The site on this CsbD family protein from Sphingobacterium posed a mixed chemical problem: a binder had to cover aromatic and aliphatic side chains while accommodating the acids and arginines among them. The binder was an antibody Fv. All structures and changes in binding described here were computed, not measured.

Target sequence: MESQDFNFKGKWDVVKERIREEFPDIPEEDFNYQEGKEEDVYGRFQQRFGKSRQEIQDWFNRLDKR

Starting design: VH: QVQLVQSGAEVKKPGSSVKVSCKASGGNVLLANISWVRQAPGQGLEWMGWILQILDEINYAQKFQGRVIITADESSNTAYMELNSLKSEDTAVYYCAKYRMTFGPDGSLYYNEEGVIWGQGTMVTVSS VL: DIVLTQTPLSLPVSLGDQASISCRSSQSLVNSDGNNYLHWYLQKPGQSPKLLIYKASNRASGVPDRFSGSGSGTDFTLKISRVEAEDLGVYFCSQSVNIKYRTFGAGTKLELK

Numbering runs sequentially along each chain. Binder residues are marked heavy or light, and unmarked residues belong to the target.

In the starting model, the third heavy-chain loop lay along target Glu22 to Asp25, with heavy Phe103 reaching Phe23, Ile26, Arg48 and Phe49. The second loop rested on Trp59, while leucines in the first met Glu22, Phe23, Arg62 and Leu63. This design was the initial running best.

Trial 1 put threonine in place of heavy Asn28, serine in place of heavy Gln53 and leucine in place of heavy Met101. In this variant, the predicted interaction with the target was weakened. The methionine had packed against Phe23 and shared a backbone hydrogen bond with Glu22, while the other two residues had made little contact. The variant could not be placed reliably, leaving the cause unclear, and it was dropped.

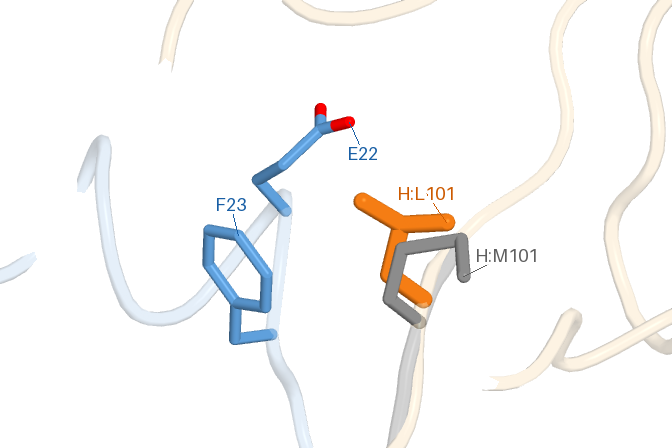
Leucine in place of heavy Met101, with the old side chain gray, the new one orange, and target Glu22 and Phe23 blue. Here and below, any dashes link polar atoms that lie close in one sampled model; the discussion ignores those that don't recur across predictions.

Trial 2 put phenylalanine in place of heavy Leu30, serine in place of heavy Ala32 and serine in place of light Asn36. Versus the running best, this was predicted to be about an equally good binder. The phenylalanine kept the contact with Arg62 and added Trp59, and heavy Ser32 hydrogen-bonded to Glu22. Heavy Leu55 lost Phe49, however, perhaps offsetting those gains. The starting design stayed.

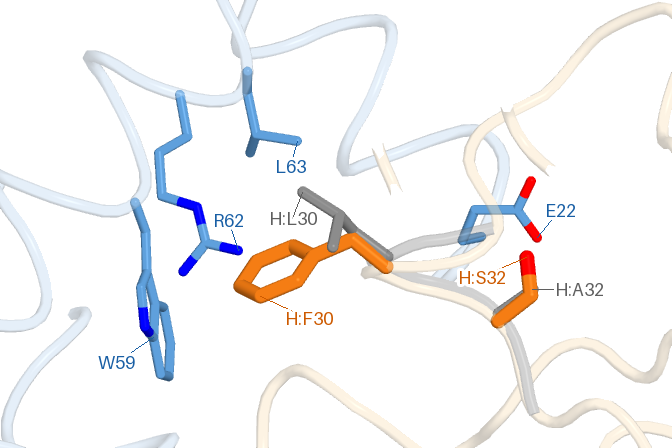
Phenylalanine in place of heavy Leu30 and serine in place of heavy Ala32, with target Glu22, Trp59, Arg62 and Leu63.

In trial 3 the binder took on proline in place of both heavy Ala32 and heavy Arg100, and methionine in place of heavy Phe103. Its predicted engagement was severely impaired. The arginine had lain against Glu22 and Pro24, and the phenylalanine had covered the patch around Phe23. No dependable arrangement emerged for the variant. Proline restricts the backbone and may have distorted the loops.

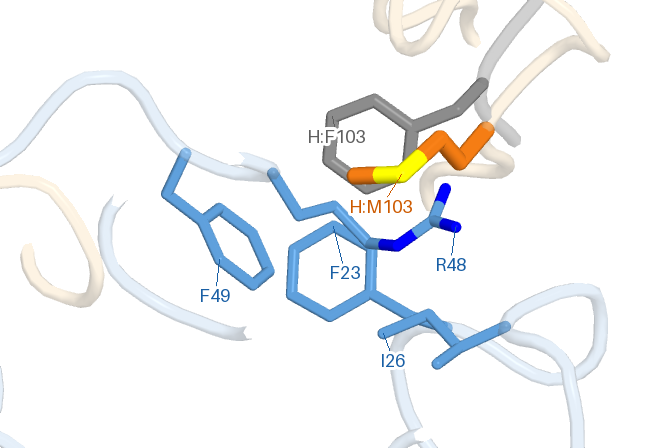
Methionine in place of heavy Phe103, with target Phe23, Ile26, Arg48 and Phe49.

Trial 4 concerned leucine in place of heavy Ile54 and tryptophan in place of heavy Tyr99: predicted binding worsened. The isoleucine had held Trp59 through packing and a backbone hydrogen bond, whereas the tyrosine had no consistent contact. Altered branching or a bulkier ring could have disturbed the fit, but the variant's position was too uncertain to tell.

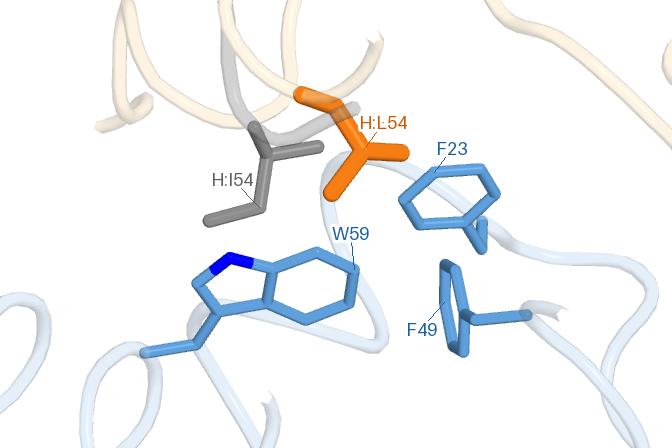
Leucine in place of heavy Ile54, with target Phe23, Phe49 and Trp59.

Applied to the running best in trial 5, arginine in place of heavy Leu30, serine in place of heavy Gln53 and valine in place of heavy Phe103 favored binding in the model. Where the leucine had met Arg62, the arginine lay against Arg18 and Arg66 and hydrogen-bonded to the Arg66 backbone, despite the like charge of Arg18. The serine grazed Arg66. The valine gave up Ile26 but kept Phe23, Arg48 and Phe49, suggesting that a small nonpolar group sufficed there. Heavy Leu55 lost Phe49. All three swaps were carried forward.

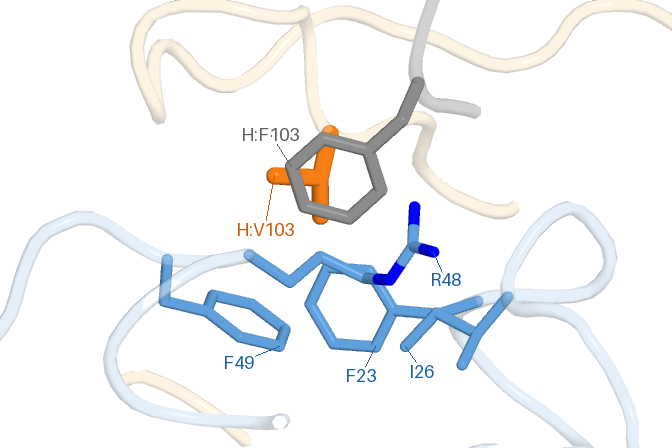
Valine in place of heavy Phe103, with target Phe23, Ile26, Arg48 and Phe49.

Trial 6 put tryptophan in place of heavy Arg30, arginine in place of heavy Lys98 and aspartate in place of heavy Val103. There was reason to expect much weaker binding. The swaps altered the residue facing Arg18 and Arg66, the salt-bridge partner of Glu22 and the valine on the aromatic patch. No reliable complex was obtained, though burying a carboxylate beside Phe23 and Phe49 would plausibly be costly.

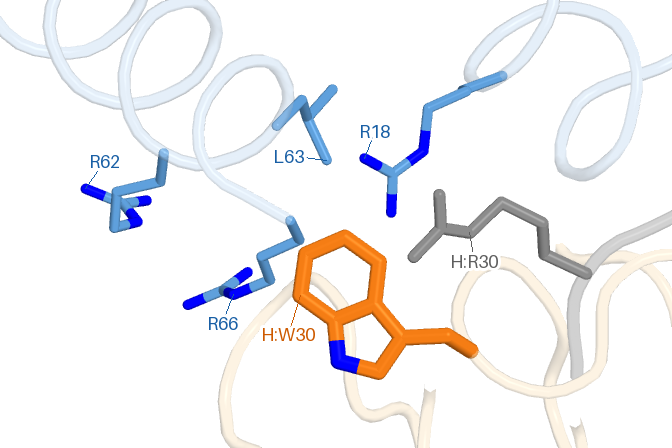
Tryptophan in place of heavy Arg30, laid onto the earlier design's pose, with target Arg18, Arg62, Leu63 and Arg66.

Trial 7 put serine in place of heavy Leu31 and leucine in place of heavy Met101. In this variant, the computed interaction was strengthened, and both swaps were kept. Heavy Leu31 had by then lost steady contact with the target, and the serine made none. The new leucine preserved the methionine's contacts with Glu22 and Phe23, while heavy Leu55 gained packing on Trp59. These small changes explained little. The same leucine had been part of the losing trial 1, so its context apparently mattered.

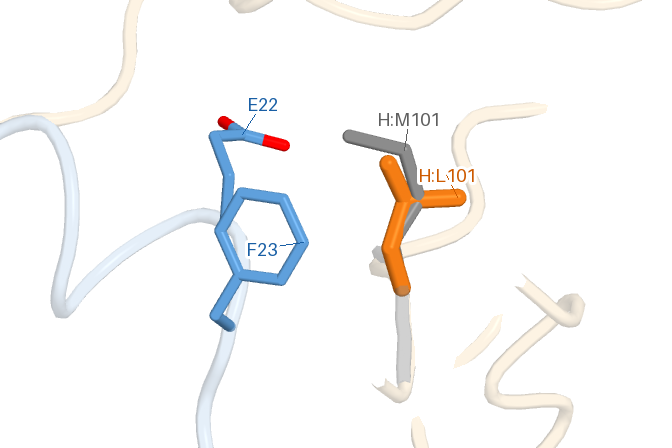
Leucine in place of heavy Met101, with target Glu22 and Phe23.

Trial 8 put asparagine in place of both heavy Arg30 and heavy Arg100, and leucine in place of heavy Asn112. Versus the running best, the variant was predicted to be the weaker binder. Heavy Asn30 lost Arg18, and heavy Asn100 kept Pro24 but lost Glu22. The leucine settled against Pro24 and Asp25, and heavy Leu109 reached Phe23, but losing the long arginine side chains may have outweighed this.

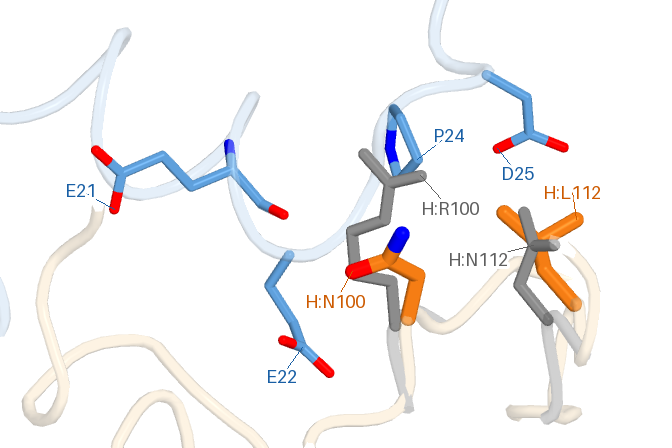
Asparagine in place of heavy Arg100 and leucine in place of heavy Asn112, with target Glu21, Glu22, Pro24 and Asp25.

In trial 9 the binder took on glutamate in place of heavy Asp56 and tyrosine in place of heavy Leu101, and its modelled engagement was greatly impaired. The glutamate retained the salt bridges to Arg62 and Arg66. The tyrosine still met Phe23, but the backbone hydrogen bond to Glu22 disappeared, possibly because the larger ring held the two main chains apart.

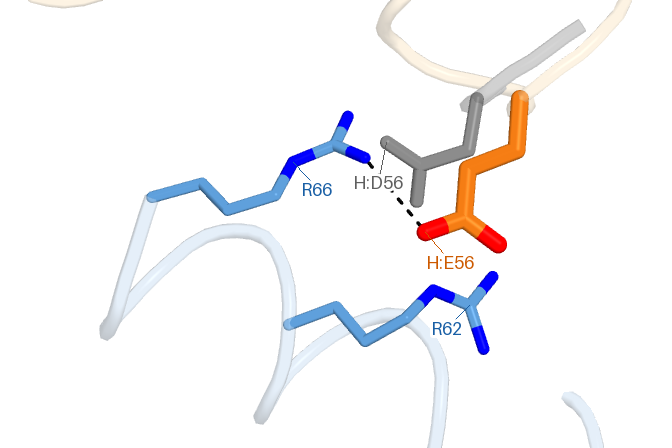
Glutamate in place of heavy Asp56, with target Arg62 and Arg66.

Trial 10 concerned aspartate in place of heavy Arg30 and tyrosine in place of heavy Val103: computed binding worsened sharply. The arginine had rested on Arg18, and the valine on Phe23, Arg48 and Phe49. An acid might have seemed a natural partner for Arg18, but no trustworthy placement resulted. Since phenylalanine had fitted at heavy position 103, ring size alone was an incomplete explanation.

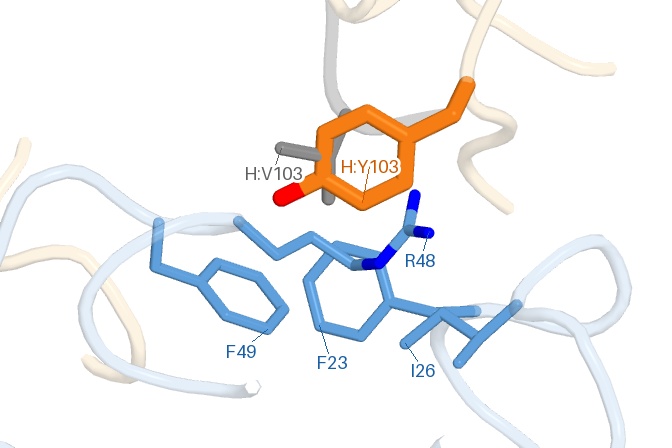
Tyrosine in place of heavy Val103, with target Phe23, Ile26, Arg48 and Phe49.

Applied to the running best in trial 11, phenylalanine in place of heavy Leu55 and valine in place of heavy Leu101 strongly disfavored predicted binding. The valine kept Glu22 and Phe23, but the phenylalanine met Phe49 and Lys51 instead of Trp59, and the binder shifted. Heavy Ile54 lost its packing on Glu22 and Leu63 and its backbone bond to Trp59. New first-loop contacts with Glu17, Arg18 and Lys65 apparently could not compensate.

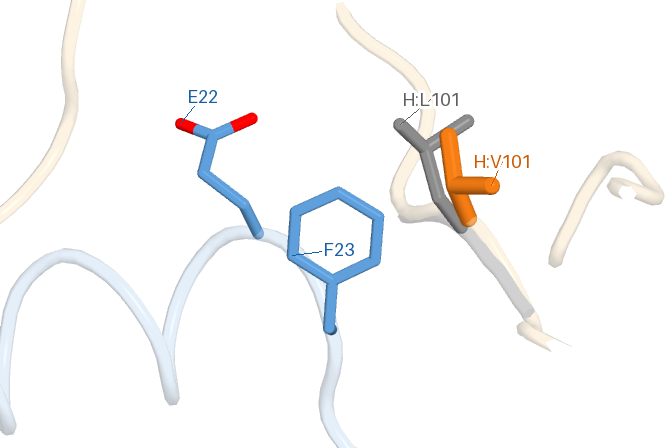
Valine in place of heavy Leu101, with target Glu22 and Phe23.

Trial 12 put serine in place of heavy Val29, isoleucine in place of heavy Leu55 and leucine in place of heavy Asn112. There was reason to expect stronger binding, and all three entered the running best. The serine, like the valine, only brushed Glu21, and the isoleucine loosened the contact with Trp59. The new leucine packed against Pro24, which the asparagine had hardly reached, while heavy Leu109 gained Phe23 and Phe49. Broader nonpolar coverage may explain the gain, although no swap was tested alone.

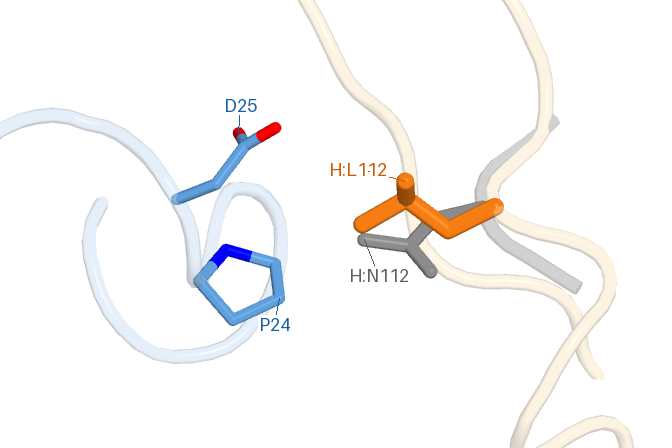
Leucine in place of heavy Asn112, with target Pro24 and Asp25.

Trial 13 put threonine in place of heavy Asn28, valine in place of heavy Ile34 and glycine in place of light Asn31. In this variant, the predicted interaction was roughly preserved. None of the original residues had steadily touched the target. The threonine added a hydrogen bond to Glu21, but heavy Arg30 came away from Arg18, perhaps an even trade. The swaps were not kept.

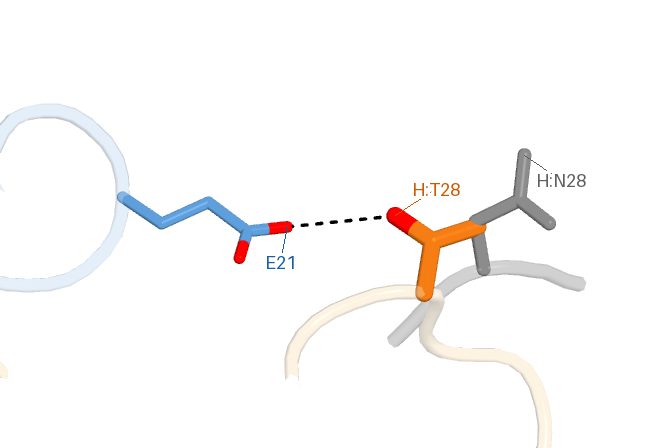
Threonine in place of heavy Asn28, with target Glu21.

Trial 14 put tyrosine in place of heavy Leu101 and isoleucine in place of heavy Thr102. Versus the running best, this was predicted to be much the weaker binder. The tyrosine met Phe23 and hydrogen-bonded to Glu22, but again the bond between the backbones was lost. The isoleucine, lacking a hydroxyl, merely rested against Asp25. Heavy Asn33 and heavy Lys98 also lost their polar links to Glu22, and heavy Arg100 left Pro24, suggesting that these contacts depended on one another.

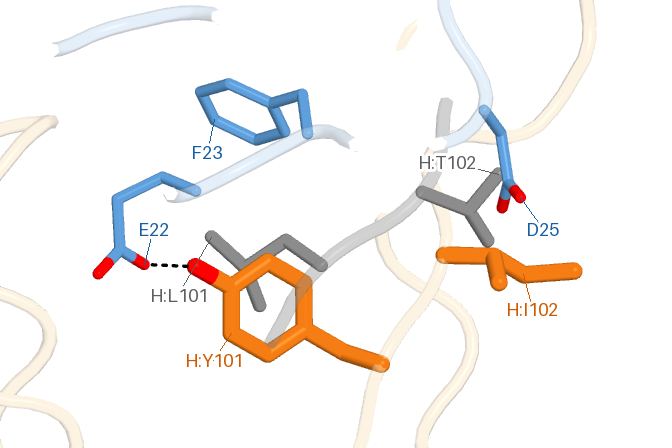
Tyrosine in place of heavy Leu101 and isoleucine in place of heavy Thr102, with target Glu22, Phe23 and Asp25.

In trial 15 the binder took on tyrosine in place of heavy Asp56, asparagine in place of heavy Lys98 and aspartate in place of heavy Val103. Its expected engagement was badly impaired. The tyrosine traded salt bridges with Arg62 and Arg66 for packing on Arg62, and the asparagine lost the lysine's bridge to Glu22. The binder shifted, and the new aspartate's salt bridge to Arg48 seemingly fell well short of repaying those losses.

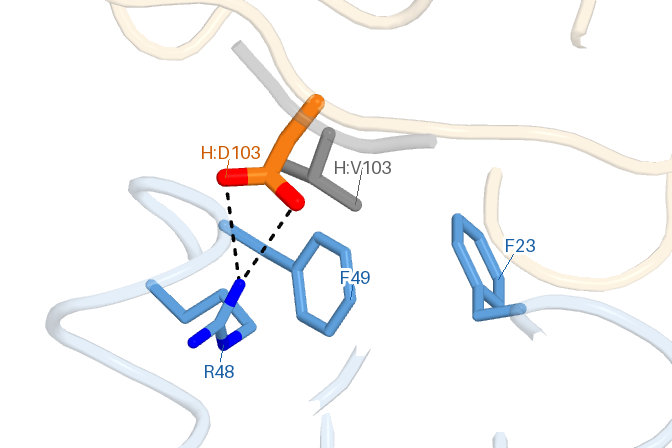
Aspartate in place of heavy Val103, with target Phe23, Arg48 and Phe49.

Trial 16 concerned arginine in place of heavy Tyr99, lysine in place of heavy Arg100 and histidine in place of heavy Thr102: predicted binding held about level. The new arginine, like the tyrosine, only skimmed Glu22. The lysine kept Pro24 and the bond to the Glu21 backbone, and the histidine kept the hydrogen bond to Asp25. An added salt bridge from the lysine to Glu21 brought no evident net benefit, and the running best stood.

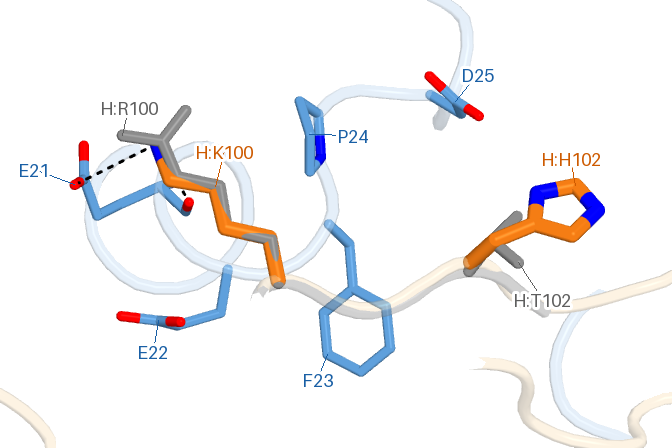
Lysine in place of heavy Arg100 and histidine in place of heavy Thr102, with target Glu21 through Asp25.

Applied to the running best in trial 17, asparagine in place of both heavy Ile54 and heavy Leu101, with glutamine in place of heavy Gly107, strongly disfavored modelled binding. The isoleucine had nestled among Arg18, Glu22, Phe23 and Leu63, the leucine had covered Phe23, and the glycine had grazed Arg48 and Phe49. The variant found no convincing position, perhaps because polar amides suited this nonpolar surface poorly.

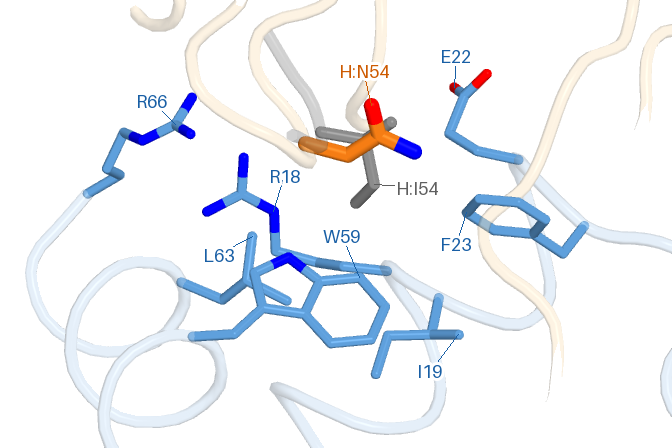
Asparagine in place of heavy Ile54, laid onto the earlier design's pose, with target residues including Arg18, Glu22, Phe23, Trp59 and Leu63.

The overall best was the design from trial 12, predicted to bind far better than the start, with a confidently modelled interface. It carried heavy-chain Ser29, Arg30, Ser31, Ser53, Ile55, Leu101, Val103 and Leu112, and an unchanged light chain.

Final design: VH: QVQLVQSGAEVKKPGSSVKVSCKASGGNSRSANISWVRQAPGQGLEWMGWILSIIDEINYAQKFQGRVIITADESSNTAYMELNSLKSEDTAVYYCAKYRLTVGPDGSLYYLEEGVIWGQGTMVTVSS VL: DIVLTQTPLSLPVSLGDQASISCRSSQSLVNSDGNNYLHWYLQKPGQSPKLLIYKASNRASGVPDRFSGSGSGTDFTLKISRVEAEDLGVYFCSQSVNIKYRTFGAGTKLELK

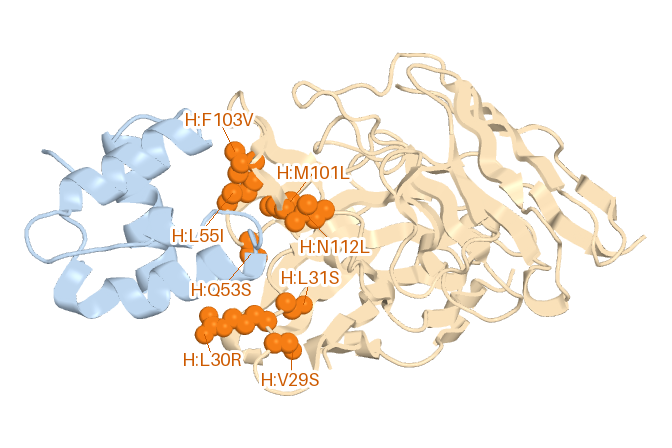
The whole final complex, with the target pale blue, the binder pale orange and side chains that differ from the start as orange spheres.

The predictions favored aliphatic cover for the target's nonpolar surface: heavy Ile54 against Phe23 and Leu63, heavy Leu101 on Phe23, heavy Val103 and heavy Leu109 on Phe23 and Phe49, and heavy Leu112 on Pro24. Backbone hydrogen bonds from heavy Ile54 to Trp59 and from heavy Leu101 to Glu22 accompanied that packing.

Around it they favored complementary polar groups: heavy Lys98 and heavy Asn33 at Glu22, heavy Asp56 at Arg62 and Arg66, and heavy Glu74 at Arg66. A long basic residue suited heavy position 100, and a hydrogen-bonding one suited heavy position 102. Heavy Arg30 persisted beside Arg18 despite their like charges.

Every trial combined swaps, so the cautions remain inferences. The predictions argued against aspartate or tyrosine at heavy position 103, tyrosine or asparagine at heavy position 101, phenylalanine at heavy position 55, new prolines in the contacting loops, and replacing heavy Ile54, heavy Asp56 or heavy Lys98. An extra hydrogen bond or salt bridge did not by itself signal better predicted binding.